Refining a nanobody against FliJ, one substitution at a time

The starting design is a nanobody that sits against the helices of FliJ, a flagellar export protein from Thiomicrospira, touching them with all three CDR loops and part of its framework. Structures and changes in binding alike come from computational prediction, and none has been measured.

Target sequence: MSRSKRMQVIADLAEEEMATAHATLKEVTNQRDYVQVQMNDLKQYLNEYVIKLTTSGQQFMPIQLQTTQAFIEKLKTAIENQQEQLDSLEDIVKMAHEQWTEKRVRFNALQKVCQKLQRDERVALDRAEQRLMDDLAAQKFLK

Starting nanobody: QVQLQESGGGLVQAGGSLRLSCAASGNPGSIGLIGWYRQAPGKEREFVAAISSFGIMYYADSVKGRFTISRDNAKNTVYLQMNSLKPEDTAVYYCASRVFFYWGQGTQVTVSS

The predicted pose of the binder on its target:
Amino acid sequence: MSRSKRMQVIADLAEEEMATAHATLKEVTNQRDYVQVQMNDLKQYLNEYVIKLTTSGQQFMPIQLQTTQAFIEKLKTAIENQQEQLDSLEDIVKMAHEQWTEKRVRFNALQKVCQKLQRDERVALDRAEQRLMDDLAAQKFLK
Amino acid sequence: QVQLQESGGGLVQAGGSLRLSCAASGNPGSIGLIGWYRQAPGKEREFVAAISSFGIMYYADSVKGRFTISRDNAKNTVYLQMNSLKPEDTAVYYCASRVFFYWGQGTQVTVSS
Repeated sequence: MSRSKRMQVIADLAEEEMATAHATLKEVTNQRDYVQVQMNDLKQYLNEYVIKLTTSGQQFMPIQLQTTQAFIEKLKTAIENQQEQLDSLEDIVKMAHEQWTEKRVRFNALQKVCQKLQRDERVALDRAEQRLMDDLAAQKFLK
Repeated sequence: QVQLQESGGGLVQAGGSLRLSCAASGNPGSIGLIGWYRQAPGKEREFVAAISSFGIMYYADSVKGRFTISRDNAKNTVYLQMNSLKPEDTAVYYCASRVFFYWGQGTQVTVSS
């Protein structure tokens, strides 16, 4: 197996690693976006309850007011917990992006080496063939 | 519904090892990235390690080189191999699915000096 063919095997493996890292980056990015949408929904739900309390709260019995306030506090706690989860996913997205970038740089470098080896091998073959043709032409000229 | 069950916690001396398991049951499709988190008393929950559906692994700096995450898709189980344990690793360990609404109940890890 020629040097360029051996290098191409290594570059093909690096390409597979790059593709896997890219698919993972897309997966974790979609998960982060999904959690962000859920966060926005919780915040909207909280806002609706706060508006209900401020516009109709004087009409509530004392037990209804306590129950509504308790539920609002549970929503606030859920939003805070969800924010911690979202922050974790942001860190994972950053790590996935760094891993994909690293694999992309490695693949690009290996592909450049492979292309250089292929060109050098082609040039060497062309030079050898040109010498043969020159030798054959010189022989025909003397006859 | 998807349910997560953590196991493998316990008491171990510093320098020792434990292997945590996170088994998913119910309808385990679409679990996505699965991660381990931990929470020590009086502290906020922190990220430990995660593994994607494609096998790409992520580690917090505090556990790199000591912890290894792996995934057995046939068993729908994720493992956390914890080596060279330190007292600072003492915490309740939780596994979480891709959207964190699939939290496990946690398993206690206690590392004595």

Residues are numbered sequentially along each chain, rather than by an antibody scheme. The nanobody's CDR2 lies along target residues Thr20 to Glu27 and reaches across to Ile92, Met95, Ala96 and Gln99. CDR1 meets the target's Val28, Gln31 and Ile92, while CDR3 touches its Gln31, Tyr34 and Gln38. The framework rests on target Gln85, Ser88 and Ile92.

Each step makes one substitution in the nanobody and compares the result with the parent sequence, meaning the best design so far.

Step 1. Changing phenylalanine 54 to leucine in CDR2 is predicted to weaken binding. The ring lies against target Ala23, Thr24 and Glu27, whereas leucine reaches only Thr20 and Ala23. A flat aromatic face seems to cover this stretch of helix better than a branched chain.

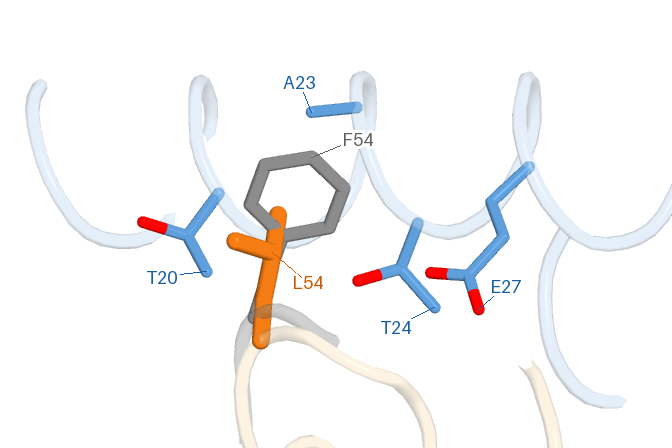
Phenylalanine 54 to leucine near target Thr20, Ala23, Thr24 and Glu27, with the old side chain gray, the new one orange and target residues blue. Dashes in these pictures mark polar contacts in a single prediction; the text goes by what most predictions agree on, which may be fewer bonds.

Step 2. After changing phenylalanine 101 to glutamine in CDR3, predicted affinity falls. Phenylalanine rests against target Gln38, which the replacement only grazes, and the framework's Tyr37 loses its hold on target Ser88. A flexible polar chain appears to be a poor stand-in for the ring.

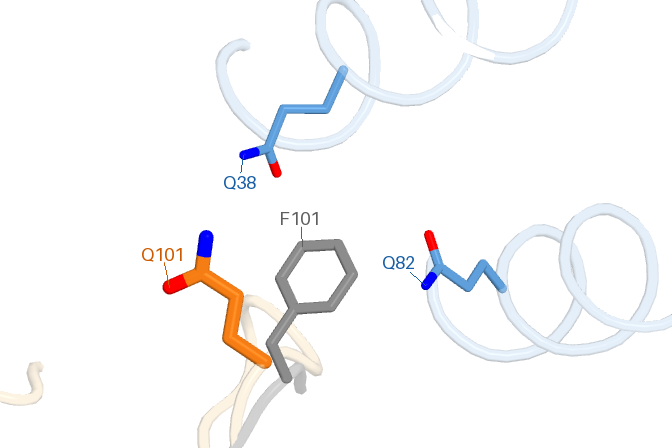
Phenylalanine 101 to glutamine, with target Gln38 and Gln82.

Step 3. The modelled effect of serine 52 to threonine in CDR2 is a large loss of binding. Serine sits against target Thr24 and hydrogen-bonds to it. Threonine keeps a hydroxyl, but its extra methyl may crowd the site. The variant cannot be placed reliably, so that explanation is tentative.

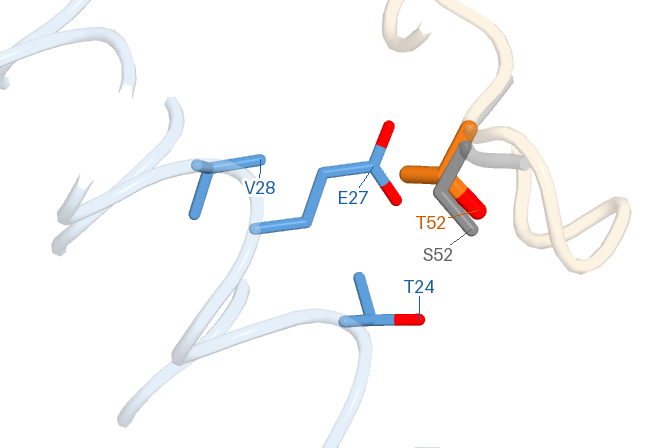
Serine 52 to threonine, with target Thr24, Glu27 and Val28.

Step 4. With leucine 33 changed to valine in CDR1, the nanobody is expected to bind less well. Leucine bridges target Val28 and Ile92. Valine keeps the backbone hydrogen bond to target Gln31 and touches Glu27, Val28 and Gln31, but falls short of Ile92. That lost hydrophobic reach may outweigh the hydrogen bonds gained elsewhere.

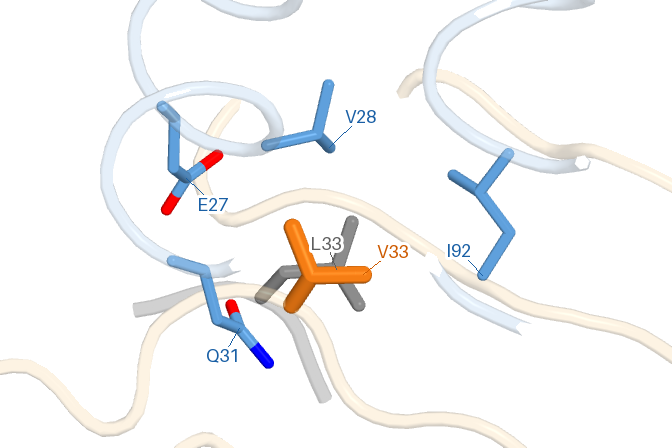
Leucine 33 to valine, with target Glu27, Val28, Gln31 and Ile92.

Step 5. Changing serine 53 to isoleucine in CDR2 brings a steep drop in predicted affinity. Serine hydrogen-bonds to target Glu27 through both its side chain and its backbone. Isoleucine has no hydroxyl to offer the carboxylate, a likely cause, although the model finds no dependable arrangement to inspect.

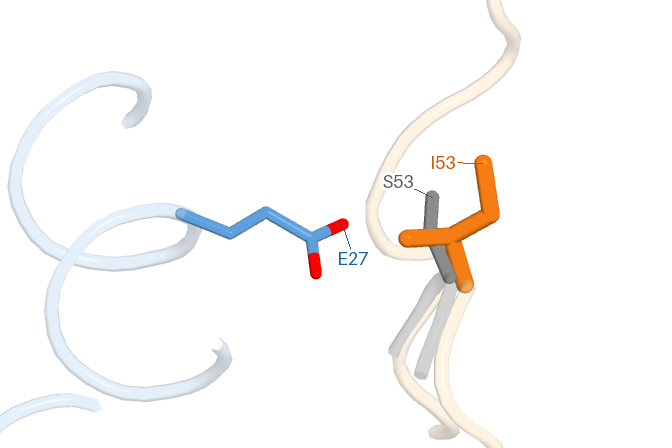
Serine 53 to isoleucine, with target Glu27.

Step 6. Arginine 98 to methionine, in CDR3, reduces computed binding. Arginine lies against target Gln31, while methionine instead touches Leu89 and makes a backbone hydrogen bond to Gln85. The nanobody's Leu33 also loses its bond to target Gln31. Arginine may help hold the loops in place around that polar residue.

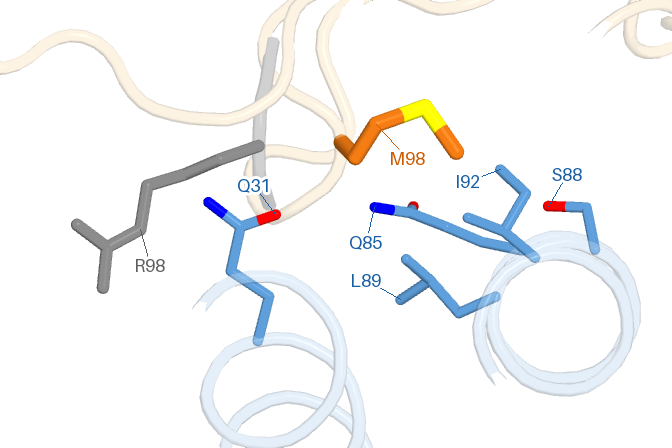
Arginine 98 to methionine, with target Gln31, Gln85 and Leu89.

Step 7. Changing tyrosine 58 to phenylalanine in CDR2 is predicted to strengthen binding. Both rings touch target Thr24, Ile92, Met95, Ala96 and Gln99, so the contacts alone do not explain the gain. Plausibly, this largely hydrophobic patch favors a ring with no hydroxyl to strip of water. This variant becomes the parent sequence.

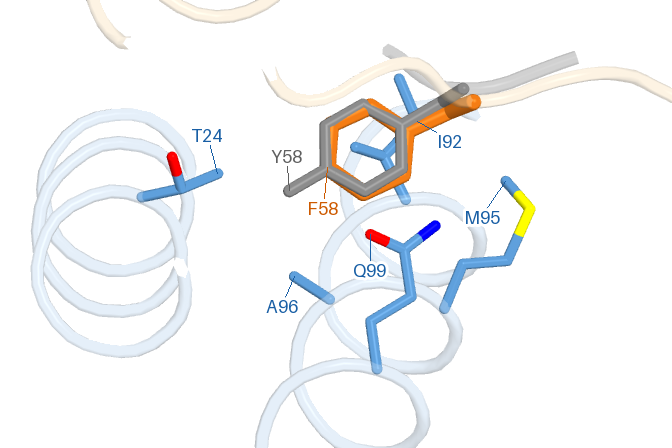
Tyrosine 58 to phenylalanine, with target Thr24, Ile92, Met95, Ala96 and Gln99.

Step 8. After changing serine 52 to asparagine, predicted affinity is about level with the parent sequence. Asparagine keeps the hydrogen bond to target Thr24 and adds one to Glu27, but the nanobody's Ser53 loses its own bonds to that glutamate. The exchange looks like an even trade, and serine stays.

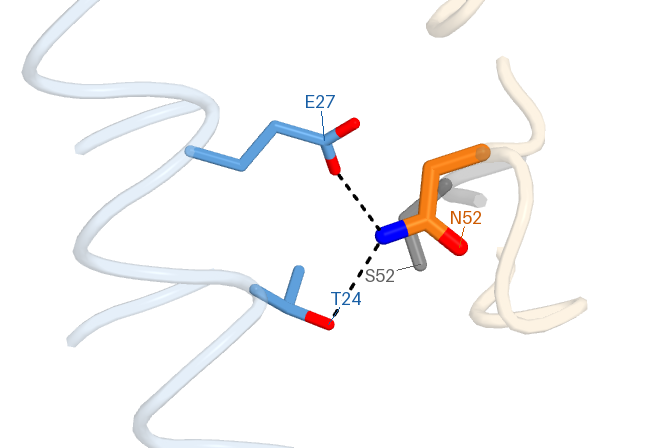
Serine 52 to asparagine, with target Thr24 and Glu27.

Step 9. The modelled effect of leucine 33 to glutamine is a sharp decline in binding. Leucine covers target Val28 and Ile92, nonpolar side chains that offer an amide no hydrogen-bonding partner. The variant's placement is too uncertain to describe, but together with step 4 it suggests that both reach and hydrophobicity matter here.

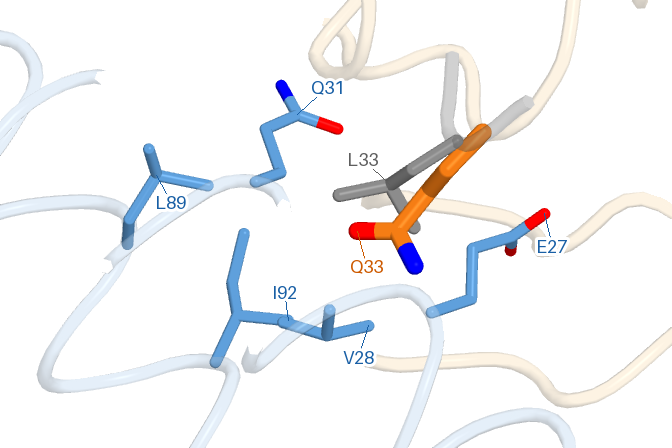
Leucine 33 to glutamine, with the variant laid onto the earlier design's pose near target Val28, Gln31 and Ile92.

Step 10. With valine 99 changed to phenylalanine in CDR3, the nanobody is expected to bind more tightly. In the parent sequence, valine has no consistent contact, whereas the new ring meets target Tyr34. The nanobody's Phe101 now reaches target Leu42 and forms a backbone hydrogen bond to Asn81, and its Tyr102 bonds to the backbone of target Lys74. The aromatic pairing may settle the whole loop, although Leu33 lets go of target Val28. The parent sequence now carries both Phe58 and Phe99.

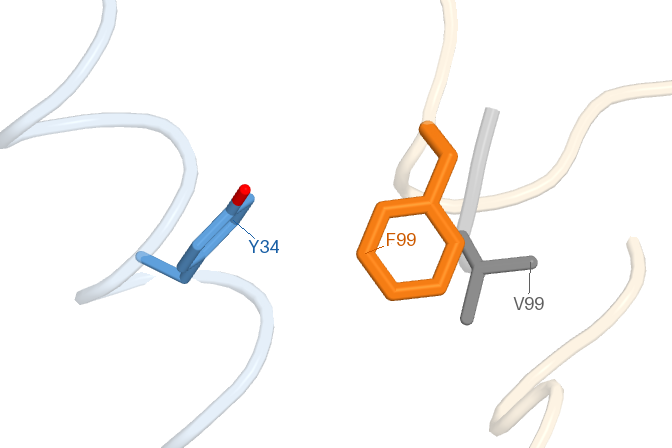
Valine 99 to phenylalanine, with target Tyr34.

Step 11. Changing phenylalanine 54 to alanine lowers predicted affinity. The ring's coverage of target Ala23, Thr24 and Glu27 shrinks to glancing contact with Thr20, Thr24 and Glu27, and the nanobody's Tyr102 loses its contacts with target Lys74 and Thr77. As with leucine, a smaller surface seems insufficient.

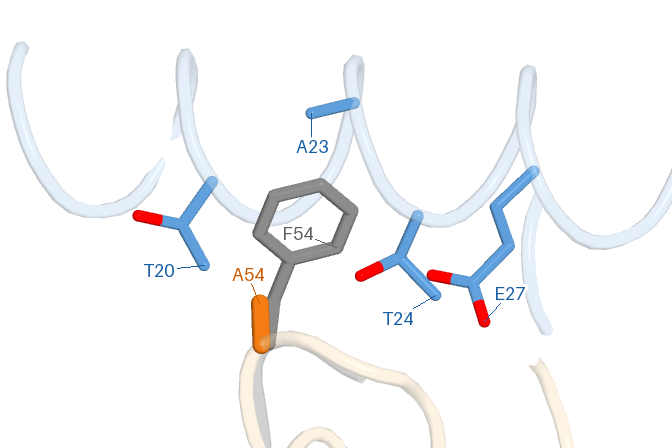
Phenylalanine 54 to alanine, with target Thr20, Ala23, Thr24 and Glu27.

Step 12. Phenylalanine 101 to threonine greatly reduces computed binding. In the current parent sequence, this residue presses on target Leu42 and Gln82 and hydrogen-bonds to Asn81 through its backbone. Threonine keeps no lasting contact, and neighboring Tyr102 comes away from target Lys74 and Thr77. The ring probably anchors this part of CDR3.

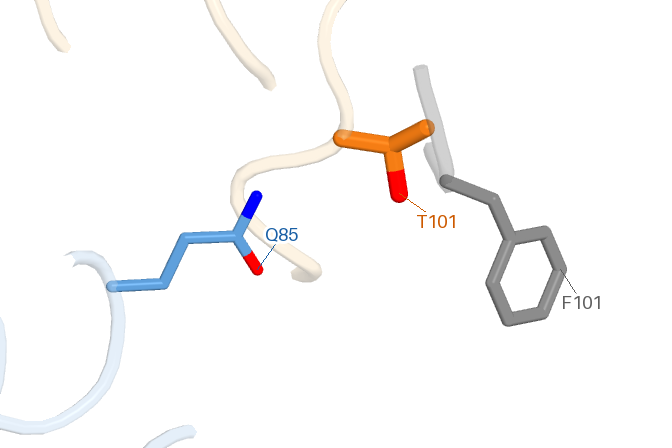
Phenylalanine 101 to threonine, with the old binder laid onto the new pose and target Gln85 drawn.

Step 13. Changing serine 52 to asparagine, now with Phe99 present, is predicted to weaken binding severely. Asparagine again bonds to target Thr24 and Glu27, where serine bonds only to Thr24. However, the nanobody loses backbone bonds from Ser53 to target Glu27 and from Leu33 to target Gln31, along with the salt bridge from its Arg45 to target Glu84. A substitution tolerated in step 8 can thus be costly in a new background, perhaps because the interface has less freedom to adjust.

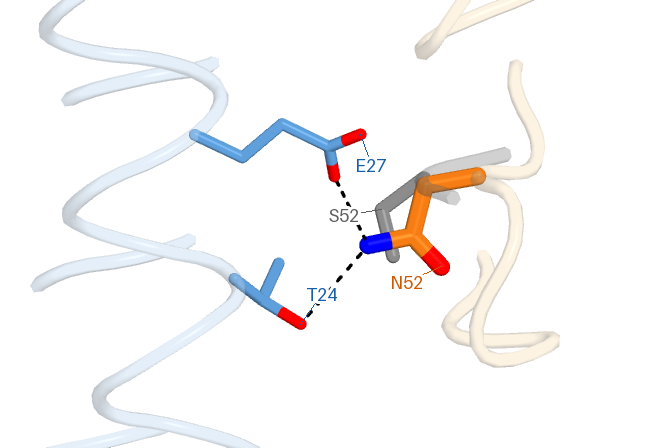
Serine 52 to asparagine, with target Thr24 and Glu27.

Step 14. After changing isoleucine 56 to threonine in CDR2, predicted affinity is essentially unchanged. Isoleucine touches target Thr20 and Thr24. Threonine gives up the former and adds a hydrogen bond to the latter, which apparently compensates. The parent sequence keeps isoleucine.

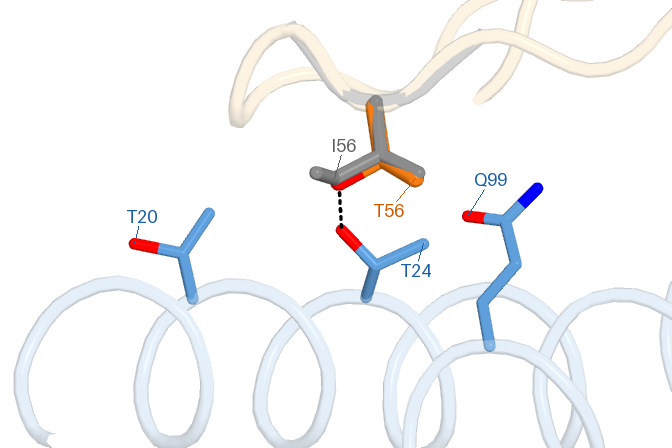
Isoleucine 56 to threonine, with target Thr20, Thr24 and Gln99.

Step 15. The modelled effect of serine 53 to methionine is much weaker binding. Methionine lies against target Glu27 but makes neither of serine's hydrogen bonds, and the nanobody's Phe54 loses contact with that glutamate too. As with isoleucine, nonpolar bulk seems unable to replace a small hydrogen-bond donor.

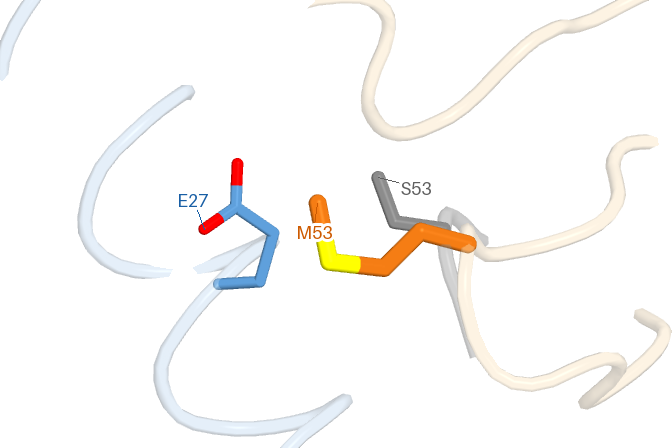
Serine 53 to methionine, with target Glu27.

Step 16. With tyrosine 102 changed to phenylalanine in CDR3, the nanobody is expected to bind about equally well. The ring still rests on target Thr77 and Ala78, while the hydrogen bond to the backbone of Lys74 disappears. That bond seems to contribute little, possibly because water is an equally good partner. Tyrosine stays.

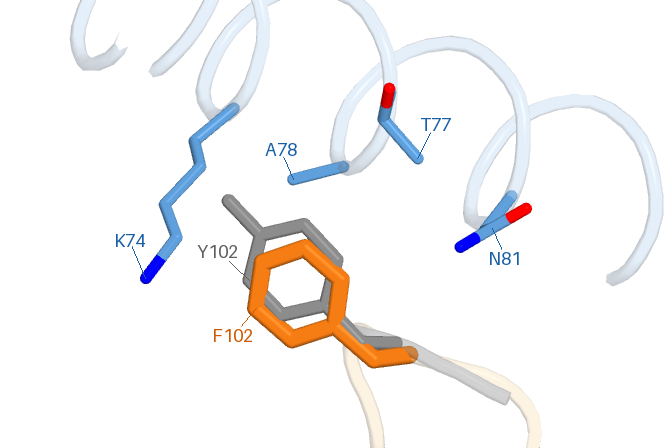
Tyrosine 102 to phenylalanine, with target Lys74, Thr77 and Ala78.

Step 17. Changing phenylalanine 58 back to tyrosine decreases predicted affinity. Tyrosine holds on to target Ile92 and Met95 but loses Thr24, Ala96 and Gln99, and the nanobody's Met57 loses its backbone bond to target Gln99. This agrees with step 7 and supports the idea that the hydroxyl fits poorly here.

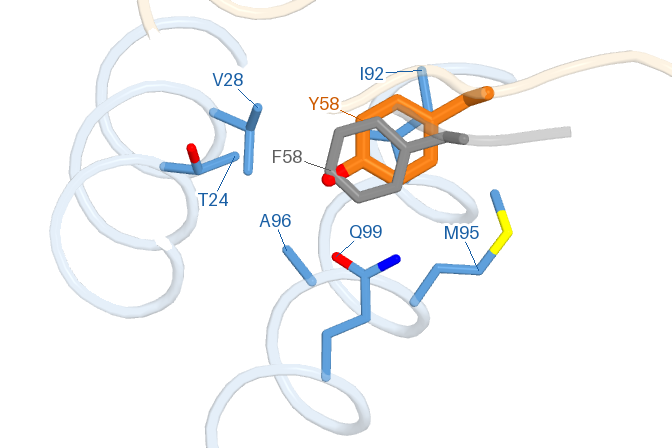
Phenylalanine 58 to tyrosine, with target Thr24, Ile92, Met95, Ala96 and Gln99.

Step 18. Tyrosine 102 to tryptophan leaves computed binding much as it was. The larger ring keeps target Ala78 and lies against Lys74, giving up tyrosine's hydrogen bond and its contact with Thr77. The site appears to accept aromatic rings of different sizes, and the parent sequence is unchanged.

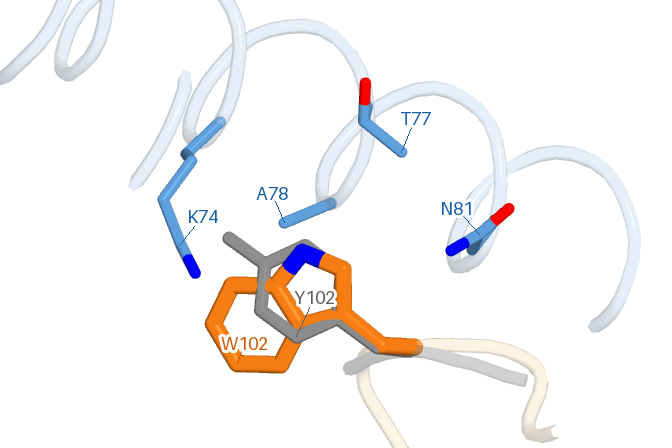
Tyrosine 102 to tryptophan, with target Lys74, Thr77 and Ala78.

The best design overall is the one from step 10, combining tyrosine 58 to phenylalanine with valine 99 to phenylalanine. It is predicted to bind far better than the starting design, although confidence in its modelled interface is only moderate.

Final nanobody: QVQLQESGGGLVQAGGSLRLSCAASGNPGSIGLIGWYRQAPGKEREFVAAISSFGIMFYADSVKGRFTISRDNAKNTVYLQMNSLKPEDTAVYYCASRFFFYWGQGTQVTVSS

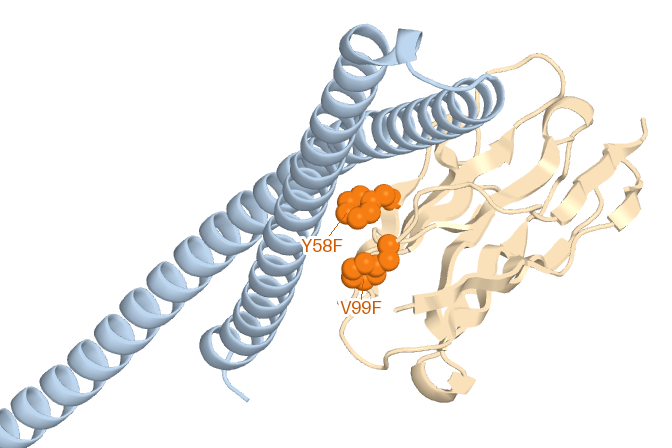
The whole final complex, with the target pale blue, the nanobody pale orange and the side chains changed at positions 58 and 99 as orange spheres.

For this face of FliJ, the predictions favor aromatic rings spread along the helices. Phenylalanine is preferred at nanobody position 54 over target Ala23, Thr24 and Glu27, at 58 on the patch around target Ile92 and Met95, at 99 against target Tyr34, and at 101 beside target Leu42 and Gln82. Leucine at 33 supplies hydrophobic reach to target Ile92.

The favored polar residues are serines at nanobody positions 52 and 53, which hydrogen-bond to target Thr24 and Glu27, and arginine at 98 beside target Gln31. There is more latitude at 56, where isoleucine and threonine fare alike, and at 102, where tyrosine, phenylalanine and tryptophan are comparable.

The predictions argue against larger side chains at 52, nonpolar ones at 53, a shorter or polar residue at 33, methionine at 98, a hydroxyl on the ring at 58, and removing the rings at 54 or 101.